# Side-chain changes in a minibinder against acetaldehyde dehydrogenase

The target is a bacterial acetaldehyde dehydrogenase.

Target sequence: MADRKERVVATPAALALIEEIRAEHGDVLFHQSGGCCDGSVPMCYPAGEFRIGDNDILLGMAGGVPVYIGAAQGELWAHTQLILDAAPGRGGTFSLDNGRGTRFVTRGRVFTD

Starting binder sequence: GRERIVEEAIKLIDKNGGFHPGFLRKKKLRRKLRKILRKYVKEDEYIDEIIMLLDNASDLDQFRHMLRYPLKHVPQ

Predicted starting complex, target first:
């Protein structure tokens, strides 16, 4: 059920991966790299080690984890819901999903009027 | 150490007009940063990913922290 106020949602697969990572690493956050929804890379970082910049905004929460994106990207995606999912893969080298066999992916869904 | 690499990267930025988003889009500056990183990071794949991460930095302070983080986690 897509709510326009929910800029970010997570699939059951992504929620399961989040819980695995939180059990191992404690508090985490997501930071989306630049690009479109299909080309962006959701990076999962330890909350105490990764700094959010002045031009980053909190897009929303996924499974209790904050999801940040650059302000310009947030405006570009104002009509698109970010869907955090998980799929087979390696993950980014410096993201906490790296080397687990399953990685985070981002999908987009345009909000209906 | 890792902090020397961070300070060398900051000096490169200072010598080239200060930080701005998109600083690393210039091929010459990206190449110089690769040289600095190669003093600590042996694998080109890791260097490439560090540069990709830094390309998302919105200010100098974030650039500094975004460089520190992967340098703590690369294999030596």
């Amino acid at each position: 059920m897509a709510d326009r106020k929910e800029r970010v949602v997570a699939t059951p697969a992504a929620l399961a991966l989040i819980e695995e990572i939180r059990a191992e690493h404690g508090d985490v956050l997501f930071h989306q790299s630049g690009g479109c929804c299909d080309g962006s890379v959701p990076m999962c970082y330890p909350a105490g080690e990764f700094r959010i910049g002045d031009n980053d905004i909190l897009l929303g929460m996924a499974g209790g984890v904050p999801v940040y994106i650059g302000a310009a990207q947030g405006e570009l995606w104002a009509h698109t819901q970010l869907i955090l999912d998980a799929a087979p893969g390696r993950g980014g080298t410096f993201s906490l999903d790296n080397g687990r066999g399953t990685r985070f992916v981002t999908r987009g869904r345009v909000f209906t009027d | 150490g890792r902090e020397r690499i961070v300070e060398e990267a900051i000096k490169l930025i200072d010598k080239n007009g200060g930080f701005h988003p998109g600083f690393l889009r210039k091929k010459k500056l990206r190449r110089k940063l690769r040289k600095i990183l190669r003093k600590y990071v042996k694998e080109d794949e890791y260097i490439d990913e560090i540069i990709m991460l830094l390309d998302n930095a919105s200010d100098l302070d974030q650039f500094r922290h975004m460089l520190r983080y992967p340098l703590k986690h690369v294999p030596q």

All structures here are computed models, and the binding outcomes are predictions drawn from them, not measurements.

## D61Q/Y69N

D61Q/Y69N reduces predicted target engagement relative to the starting design, our first reference. Both positions are in binder helix 4, where Asp61 forms a salt bridge with target Arg51. Binder Tyr69 lies against target Tyr45, Pro46, Glu49 and Phe94 and hydrogen-bonds to the Phe94 backbone. The variant cannot be placed reliably, but losing a charge and a broad aromatic surface together is a plausible cause.

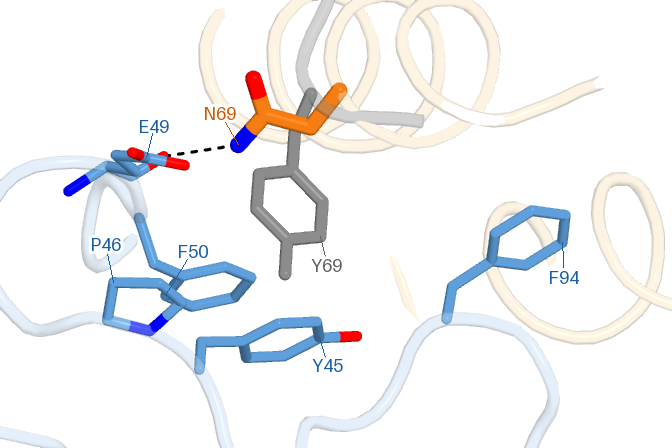
Y69N near target Tyr45, Pro46, Glu49 and Phe94, with the old side chain gray, the new one orange and target residues blue. Throughout, dashed lines are the polar contacts of just the one model drawn; the text follows the consensus of the predictions, so the two can differ.

## M66L/H73Y

The calculations indicate that M66L/H73Y disfavors complex formation. In helix 4 of the reference, Met66 rests on target Phe50 and His73 hydrogen-bonds to target Glu49. Branched leucine and bulkier tyrosine may fit these spots less well, though the variant's position is too uncertain to check.

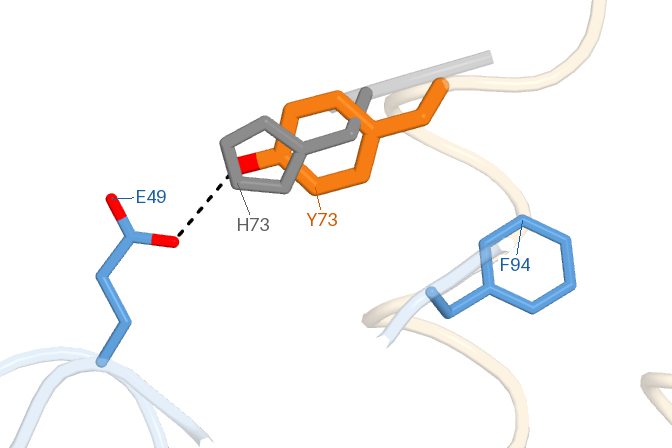
H73Y beside target Glu49 and Phe94.

## E49G/P70M

E49G/P70M is predicted to enhance affinity and becomes the reference. In binder helix 3, Gly49 gives up glutamate's hydrogen bonds to target Thr93. In helix 4, Met70 keeps proline's contact with target Phe94 and also reaches Tyr45.

Elsewhere, binder Glu45 gains a salt bridge to target Arg90, while binder His73 loses its hydrogen bond. Better coverage of the target's aromatic rings may outweigh the losses, but neither change is tested alone.

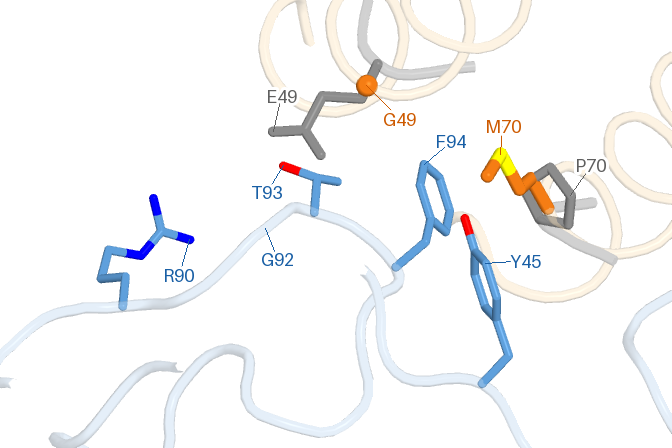
E49G and P70M with target Tyr45, Arg90, Thr93 and Phe94.

## E45G/K72G

Modelled with the target, E45G/K72G is seemingly a weaker binder. It removes the helix 3 glutamate that pairs with target Arg90 and a helix 4 lysine that only grazes target Glu49. No dependable pose emerges. The missing salt bridge could matter, as could glycine's tendency to loosen helices.

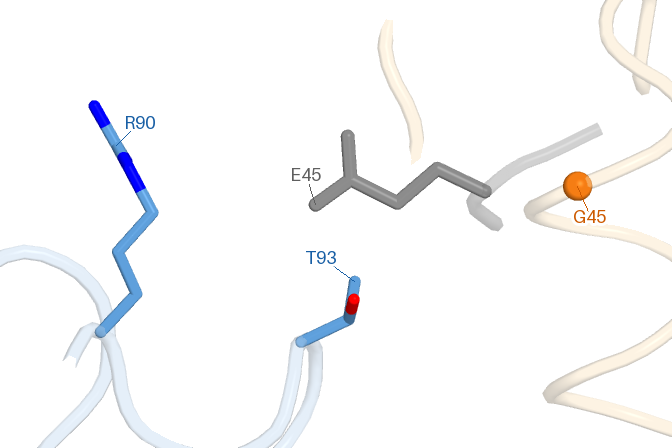
E45G near target Arg90 and Thr93.

## Y69E/M70I

With Y69E/M70I, predicted engagement falls far below the reference. Binder Tyr69 had covered target Tyr45 and Glu49, while Met70 spanned target Tyr45 and Phe94. The new contacts are unresolved. Replacing a ring with a carboxylate beside the target's own glutamate probably adds repulsion, and isoleucine lacks methionine's reach.

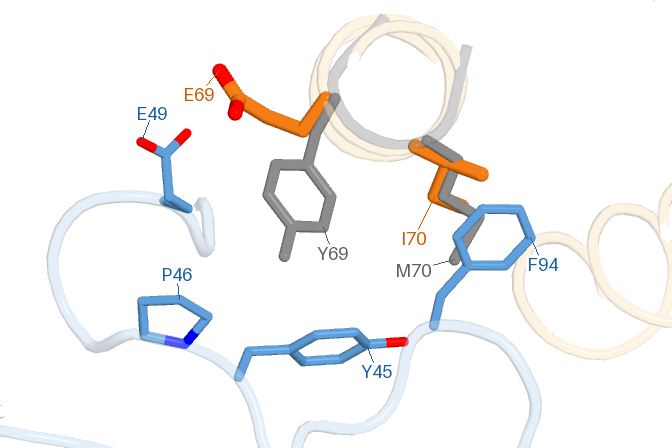
Y69E and M70I laid onto the reference pose, with target Tyr45, Pro46, Glu49 and Phe94.

## K15R/D55S

According to the calculations, K15R/D55S strongly disfavors complex formation. Binder Lys15, in helix 1, has no persistent target contact, and Asp55, in helix 3, just brushes target Gly34. The variant has no trustworthy placement, and these sparse contacts do not explain such a large drop.

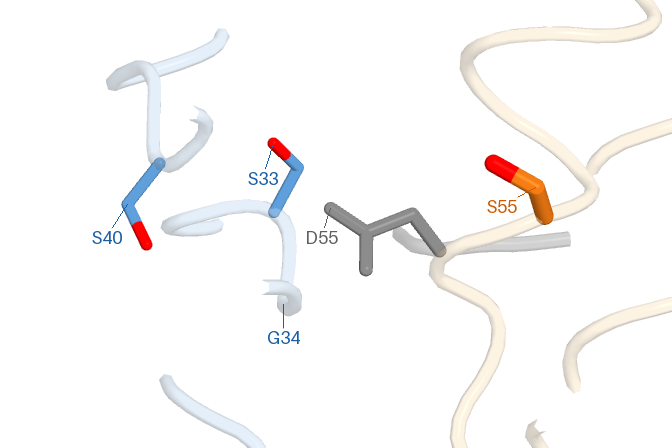
D55S beside target Ser33, Gly34 and Ser40.

## R25P/Y46H

The prediction for R25P/Y46H is reduced affinity. Binder loop position 25 makes no lasting contact before or after. In helix 3, Tyr46 had leaned on target Thr93 and Phe94, whereas the smaller histidine hardly reaches Thr93.

Binder Leu53 gains packing against target Met43 and Phe94, but the salt bridge from binder Asp61 to target Arg51 disappears. The smaller ring may be responsible, or proline may strain the loop.

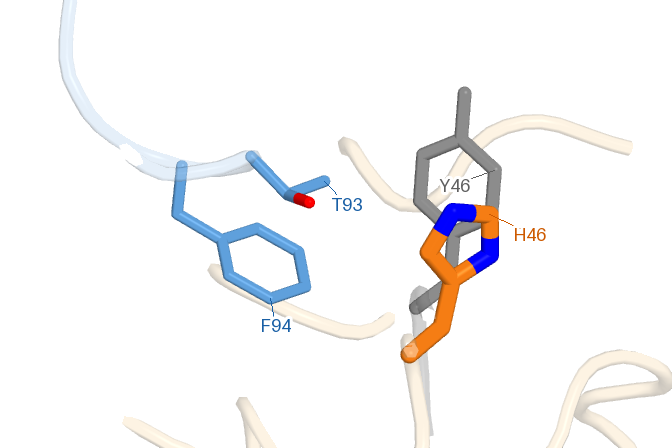
Y46H with target Thr93 and Phe94.

## I10M/D55S

The modelled I10M/D55S variant appears to bind more weakly, and its pose is uncertain. Binder Ile10, in helix 1, has no regular contact with the target, and Asp55 only skims target Gly34. Two setbacks now share D55S, which hints that the aspartate has a role the contacts do not reveal.

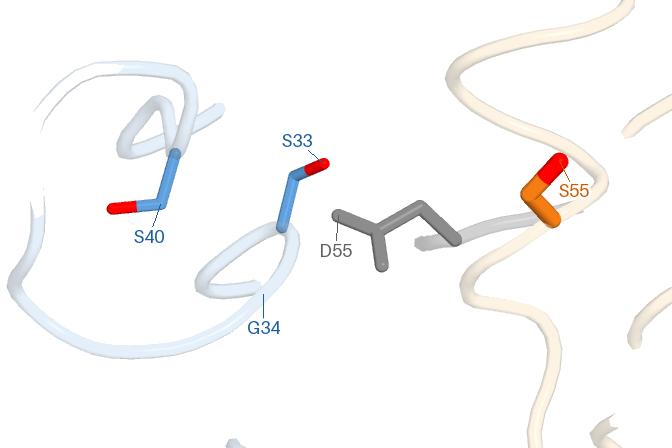
D55S and nearby target Ser33, Gly34 and Ser40.

## D55L/Y69R

D55L/Y69R sharply reduces computed engagement relative to the reference. Binder Asp55 is replaced again, and Tyr69 gives up the ring that lay on target Tyr45 and Glu49. Arginine could in principle pair with that glutamate, yet no convincing complex results. Since variants with either charge at position 69 fare badly, aromatic packing seems the likelier requirement.

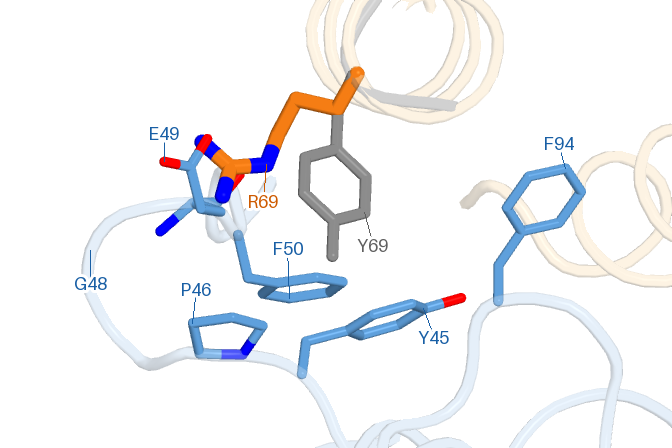
Y69R laid onto the reference pose, among target Tyr45, Pro46, Glu49, Phe50 and Phe94.

## K15R/M52F

The calculations indicate that K15R/M52F favors complex formation, so both changes carry forward. Binder Met52, in helix 3, had no stable target contact, but phenylalanine settles against target Ser33, Val41 and Met43. A rigid nonpolar ring suits this largely hydrophobic strand surface. Binder Arg15 stays out of the interface, making Phe52 the likelier contributor, although it is not isolated.

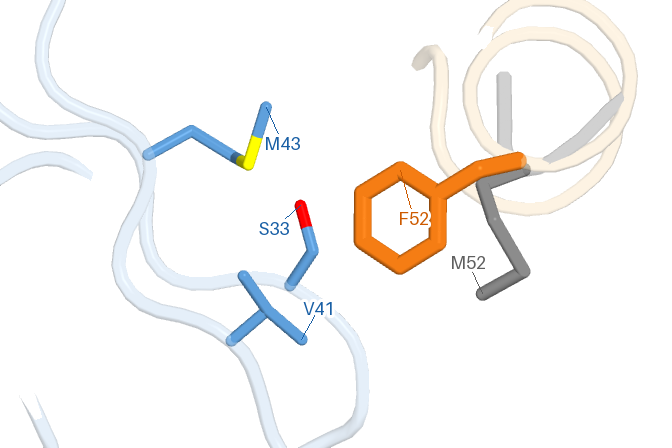
M52F with target Ser33, Val41 and Met43.

## G49L/S58R

G49L/S58R is predicted to be strongly affinity-reducing. Binder Gly49 lightly touches target Thr93 and Phe94, while Ser58, in the loop between helices 3 and 4, sits close to target Gly53 through Asp56. Arginine might be too bulky there despite the nearby acids, or leucine might suit polar Thr93 poorly. Without a reliable pose, both remain guesses.

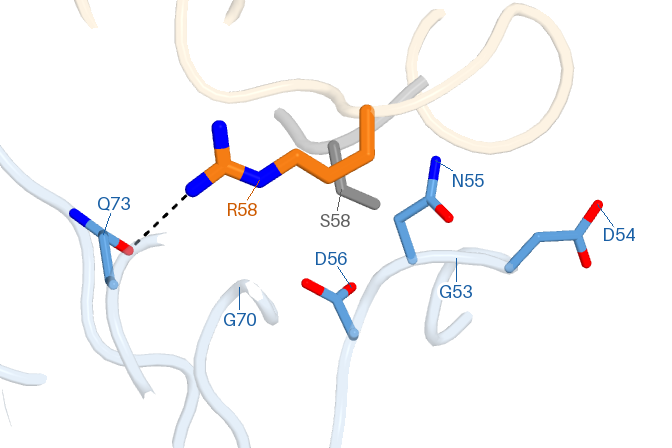
S58R alongside target Gly53, Asp54, Asn55 and Asp56.

## G49E/M70Y

In the modelled complex, G49E/M70Y is seemingly a stronger binder, and it becomes the reference. The restored binder Glu49 again hydrogen-bonds to the side chain and backbone of target Thr93. Binder Tyr70 keeps methionine's contacts with target Tyr45 and Phe94, adds Phe50, and hydrogen-bonds to Tyr45.

A ring with a polar tip appears well matched to this aromatic cluster, though both changes may contribute. The gain comes even though binder Glu45 loses its salt bridge to target Arg90.

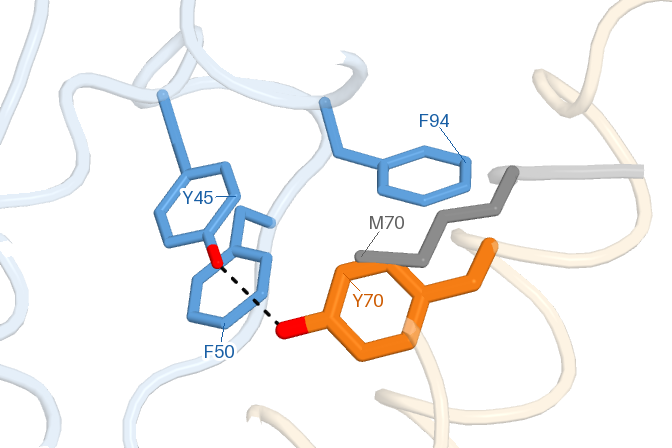
M70Y among target Tyr45, Phe50 and Phe94.

## H20A/Y70P

Predicted engagement for H20A/Y70P is greatly reduced relative to the reference. Binder loop position 20 lies outside the interface with either residue. Pro70 retains only target Phe94, giving up Tyr45 and Phe50, and binder Glu49 also loses its hydrogen bonds to target Thr93. Proline is probably too compact to span the aromatic cluster.

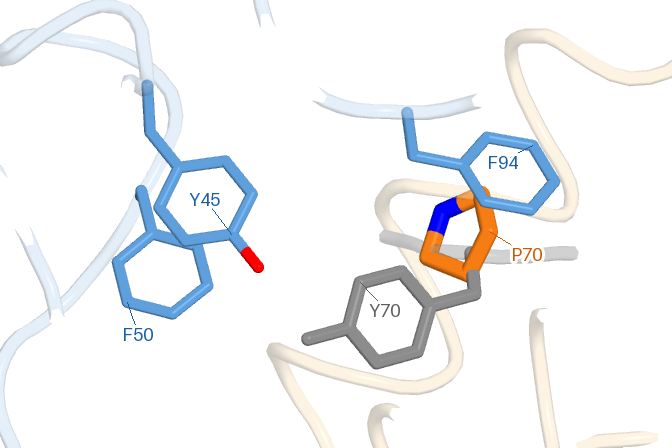
Y70P with target Tyr45, Phe50 and Phe94.

## Q62N/V74M

By calculation, Q62N/V74M disfavors complex formation. In binder helix 4, Gln62 hydrogen-bonds to target His31 and Asp56. Asparagine, one carbon shorter, bonds to the backbone of target Arg51 instead, and neighboring binder Ser58 also loses its bond to Asp56.

In the binder's tail, Met74 contacts target Phe94 as valine did. The rearranged polar network is therefore the more visible explanation.

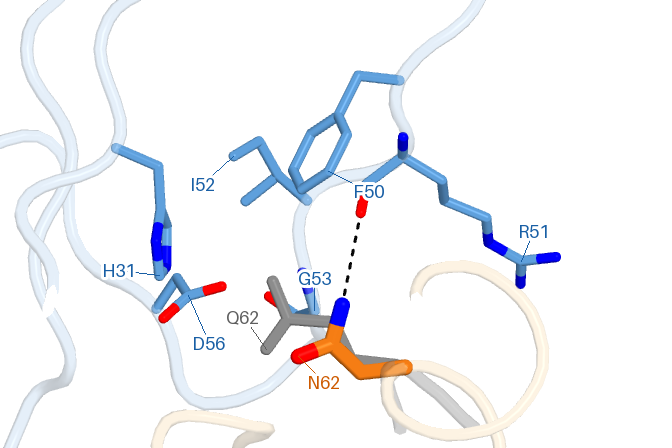
Q62N near target His31, Arg51, Gly53 and Asp56.

## D59N/V74Y

D59N/V74Y comes out as affinity-reducing in the prediction. Binder loop residue Asp59 hydrogen-bonds to the backbone of target Asp54 and Asn55 and to the Asn55 side chain, whereas Asn59 makes only glancing contact. Backbone NH groups often favor a carboxylate over a neutral amide, which may apply here. Binder Tyr74 still meets target Phe94, though a cost from its bulk cannot be excluded.

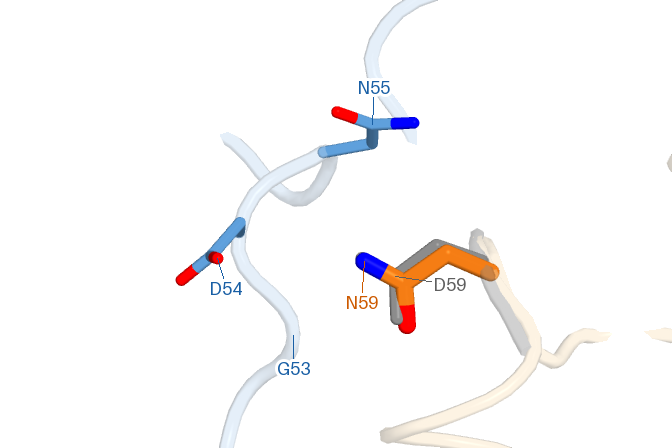
D59N beside target Gly53, Asp54 and Asn55.

## E43K/Y70P

E43K/Y70P looks like a much weaker binder when modelled with the target. Binder loop position 43 has no sustained contact with either charge. Pro70 again reaches only target Phe94, and binder Ser58 and Asp59 lose hydrogen bonds. A large drop with a different partner change strengthens the case for Tyr70.

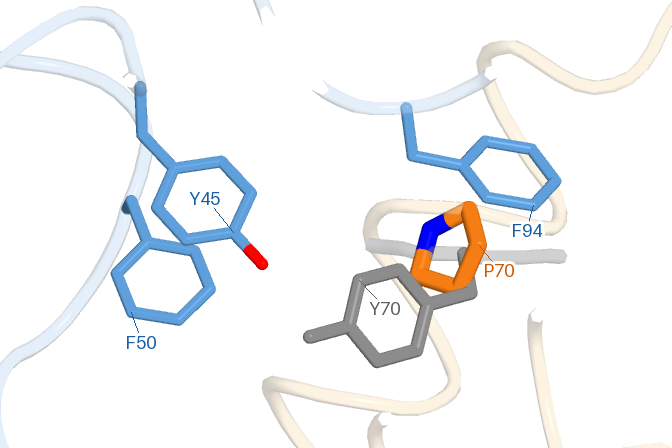
Y70P next to target Tyr45, Phe50 and Phe94.

## Y69N/Y70L

Y69N/Y70L leaves predicted engagement far below the reference. Binder Tyr69 had covered target Tyr45, Pro46, Glu49 and Phe50, while asparagine offers just a hydrogen bond to the backbone of that glutamate. Binder Leu70 touches only target Phe94. The new bond apparently cannot make up for removing both rings from the aromatic patch.

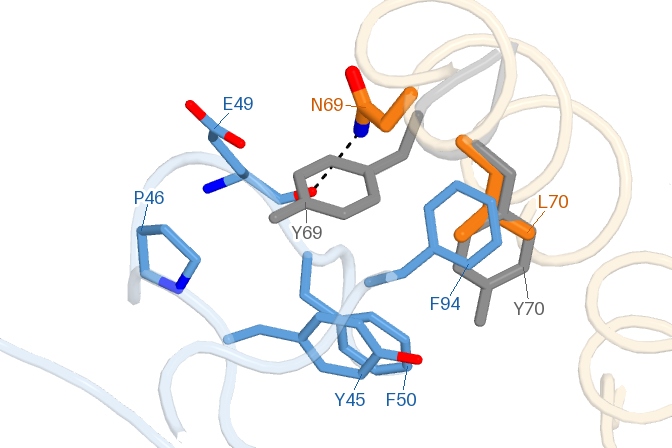
Y69N and Y70L with target Tyr45, Pro46, Glu49, Phe50 and Phe94.

## F52K/Y70M

The calculations suggest that F52K/Y70M disfavors complex formation. In the reference, binder Phe52 rests on target Ser33, Gly34 and Val41, where charged, flexible lysine finds no lasting hold. Binder Met70 keeps only target Phe94. Two separate patches lose packing, and either could account for the result.

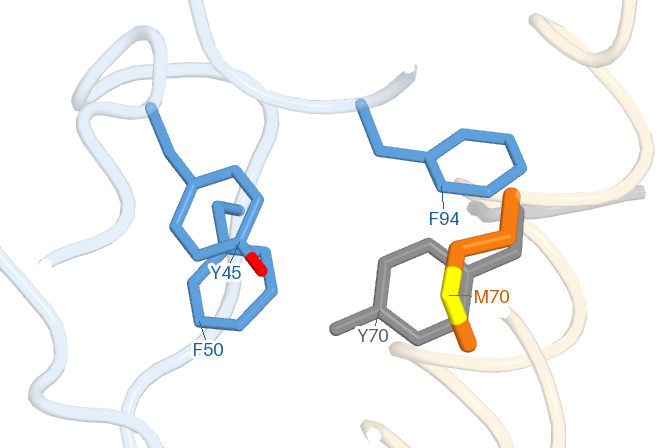
Y70M among target Tyr45, Phe50 and Phe94.

## F52S/Y70M

F52S/Y70M is expected to reduce affinity greatly. Binder Ser52 does not engage the target, and Met70 again meets only target Phe94. Binder Asp59 and Gln62 also lose hydrogen bonds to target Asn55 and His31, respectively.

This variant differs from the previous one only at position 52, so serine appears costlier than lysine. Neither makes steady contact, but serine's lower helix propensity could be the reason.

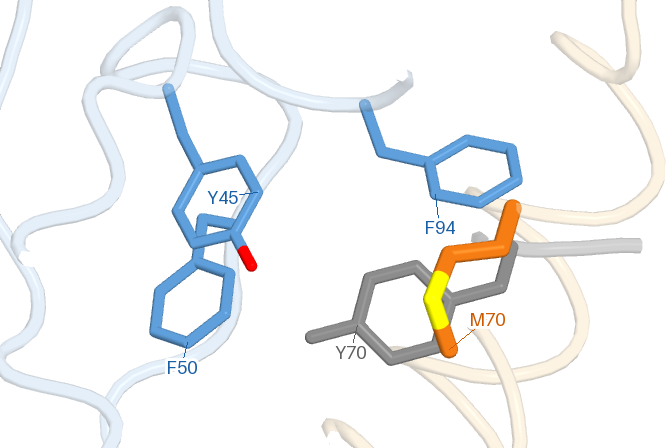
Y70M shown with target Tyr45, Phe50 and Phe94.

## What this target wants from a binder

The best design is the reference established by G49E/M70Y. It differs from the start by K15R/M52F/P70Y and is predicted to bind far better, with a confidently modelled interface.

Final binder sequence: GRERIVEEAIKLIDRNGGFHPGFLRKKKLRRKLRKILRKYVKEDEYIDEIIFLLDNASDLDQFRHMLRYYLKHVPQ

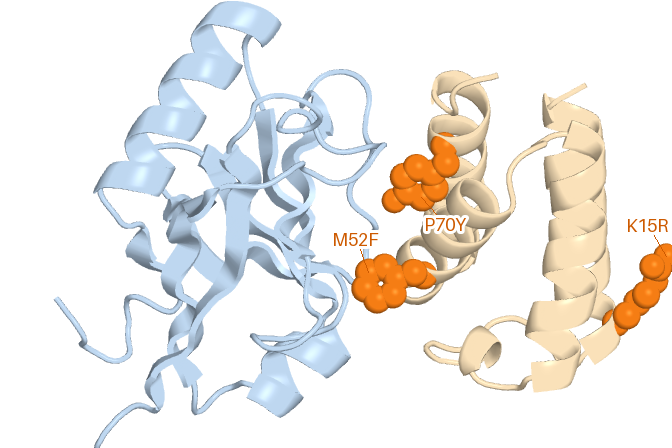
The final complex, with the target pale blue, the binder pale orange and the K15R/M52F/P70Y side chains as orange spheres.

Because the changes come in pairs, preferences at single positions are mostly inferences. Most clearly, the predictions favor tyrosines at binder positions 69 and 70, which together cover target Tyr45, Phe50 and Phe94. They also favor phenylalanine at binder position 52, against target Ser33, Gly34 and Val41. Binder Ile50, Leu53, Met66 and Val74 add nonpolar packing around the target's rings, and Tyr46 rests on target Thr93.

Around that packing, the models favor polar side chains of the right length and charge. Binder Glu49 bonds to target Thr93, binder Ser58 and Asp59 hold the target's Asp54 to Asp56 stretch, and binder Gln62 reaches target His31 and Asp56. Binder Lys72 and His73 pair with target Glu49.

The predictions argue against trading the binder's rings at 52, 69 and 70 for small, aliphatic or charged side chains, shortening Gln62, or neutralizing Asp59. With less structural support, they also discourage arginine at 58, glycines at helical positions 45 and 72, and replacing Asp55.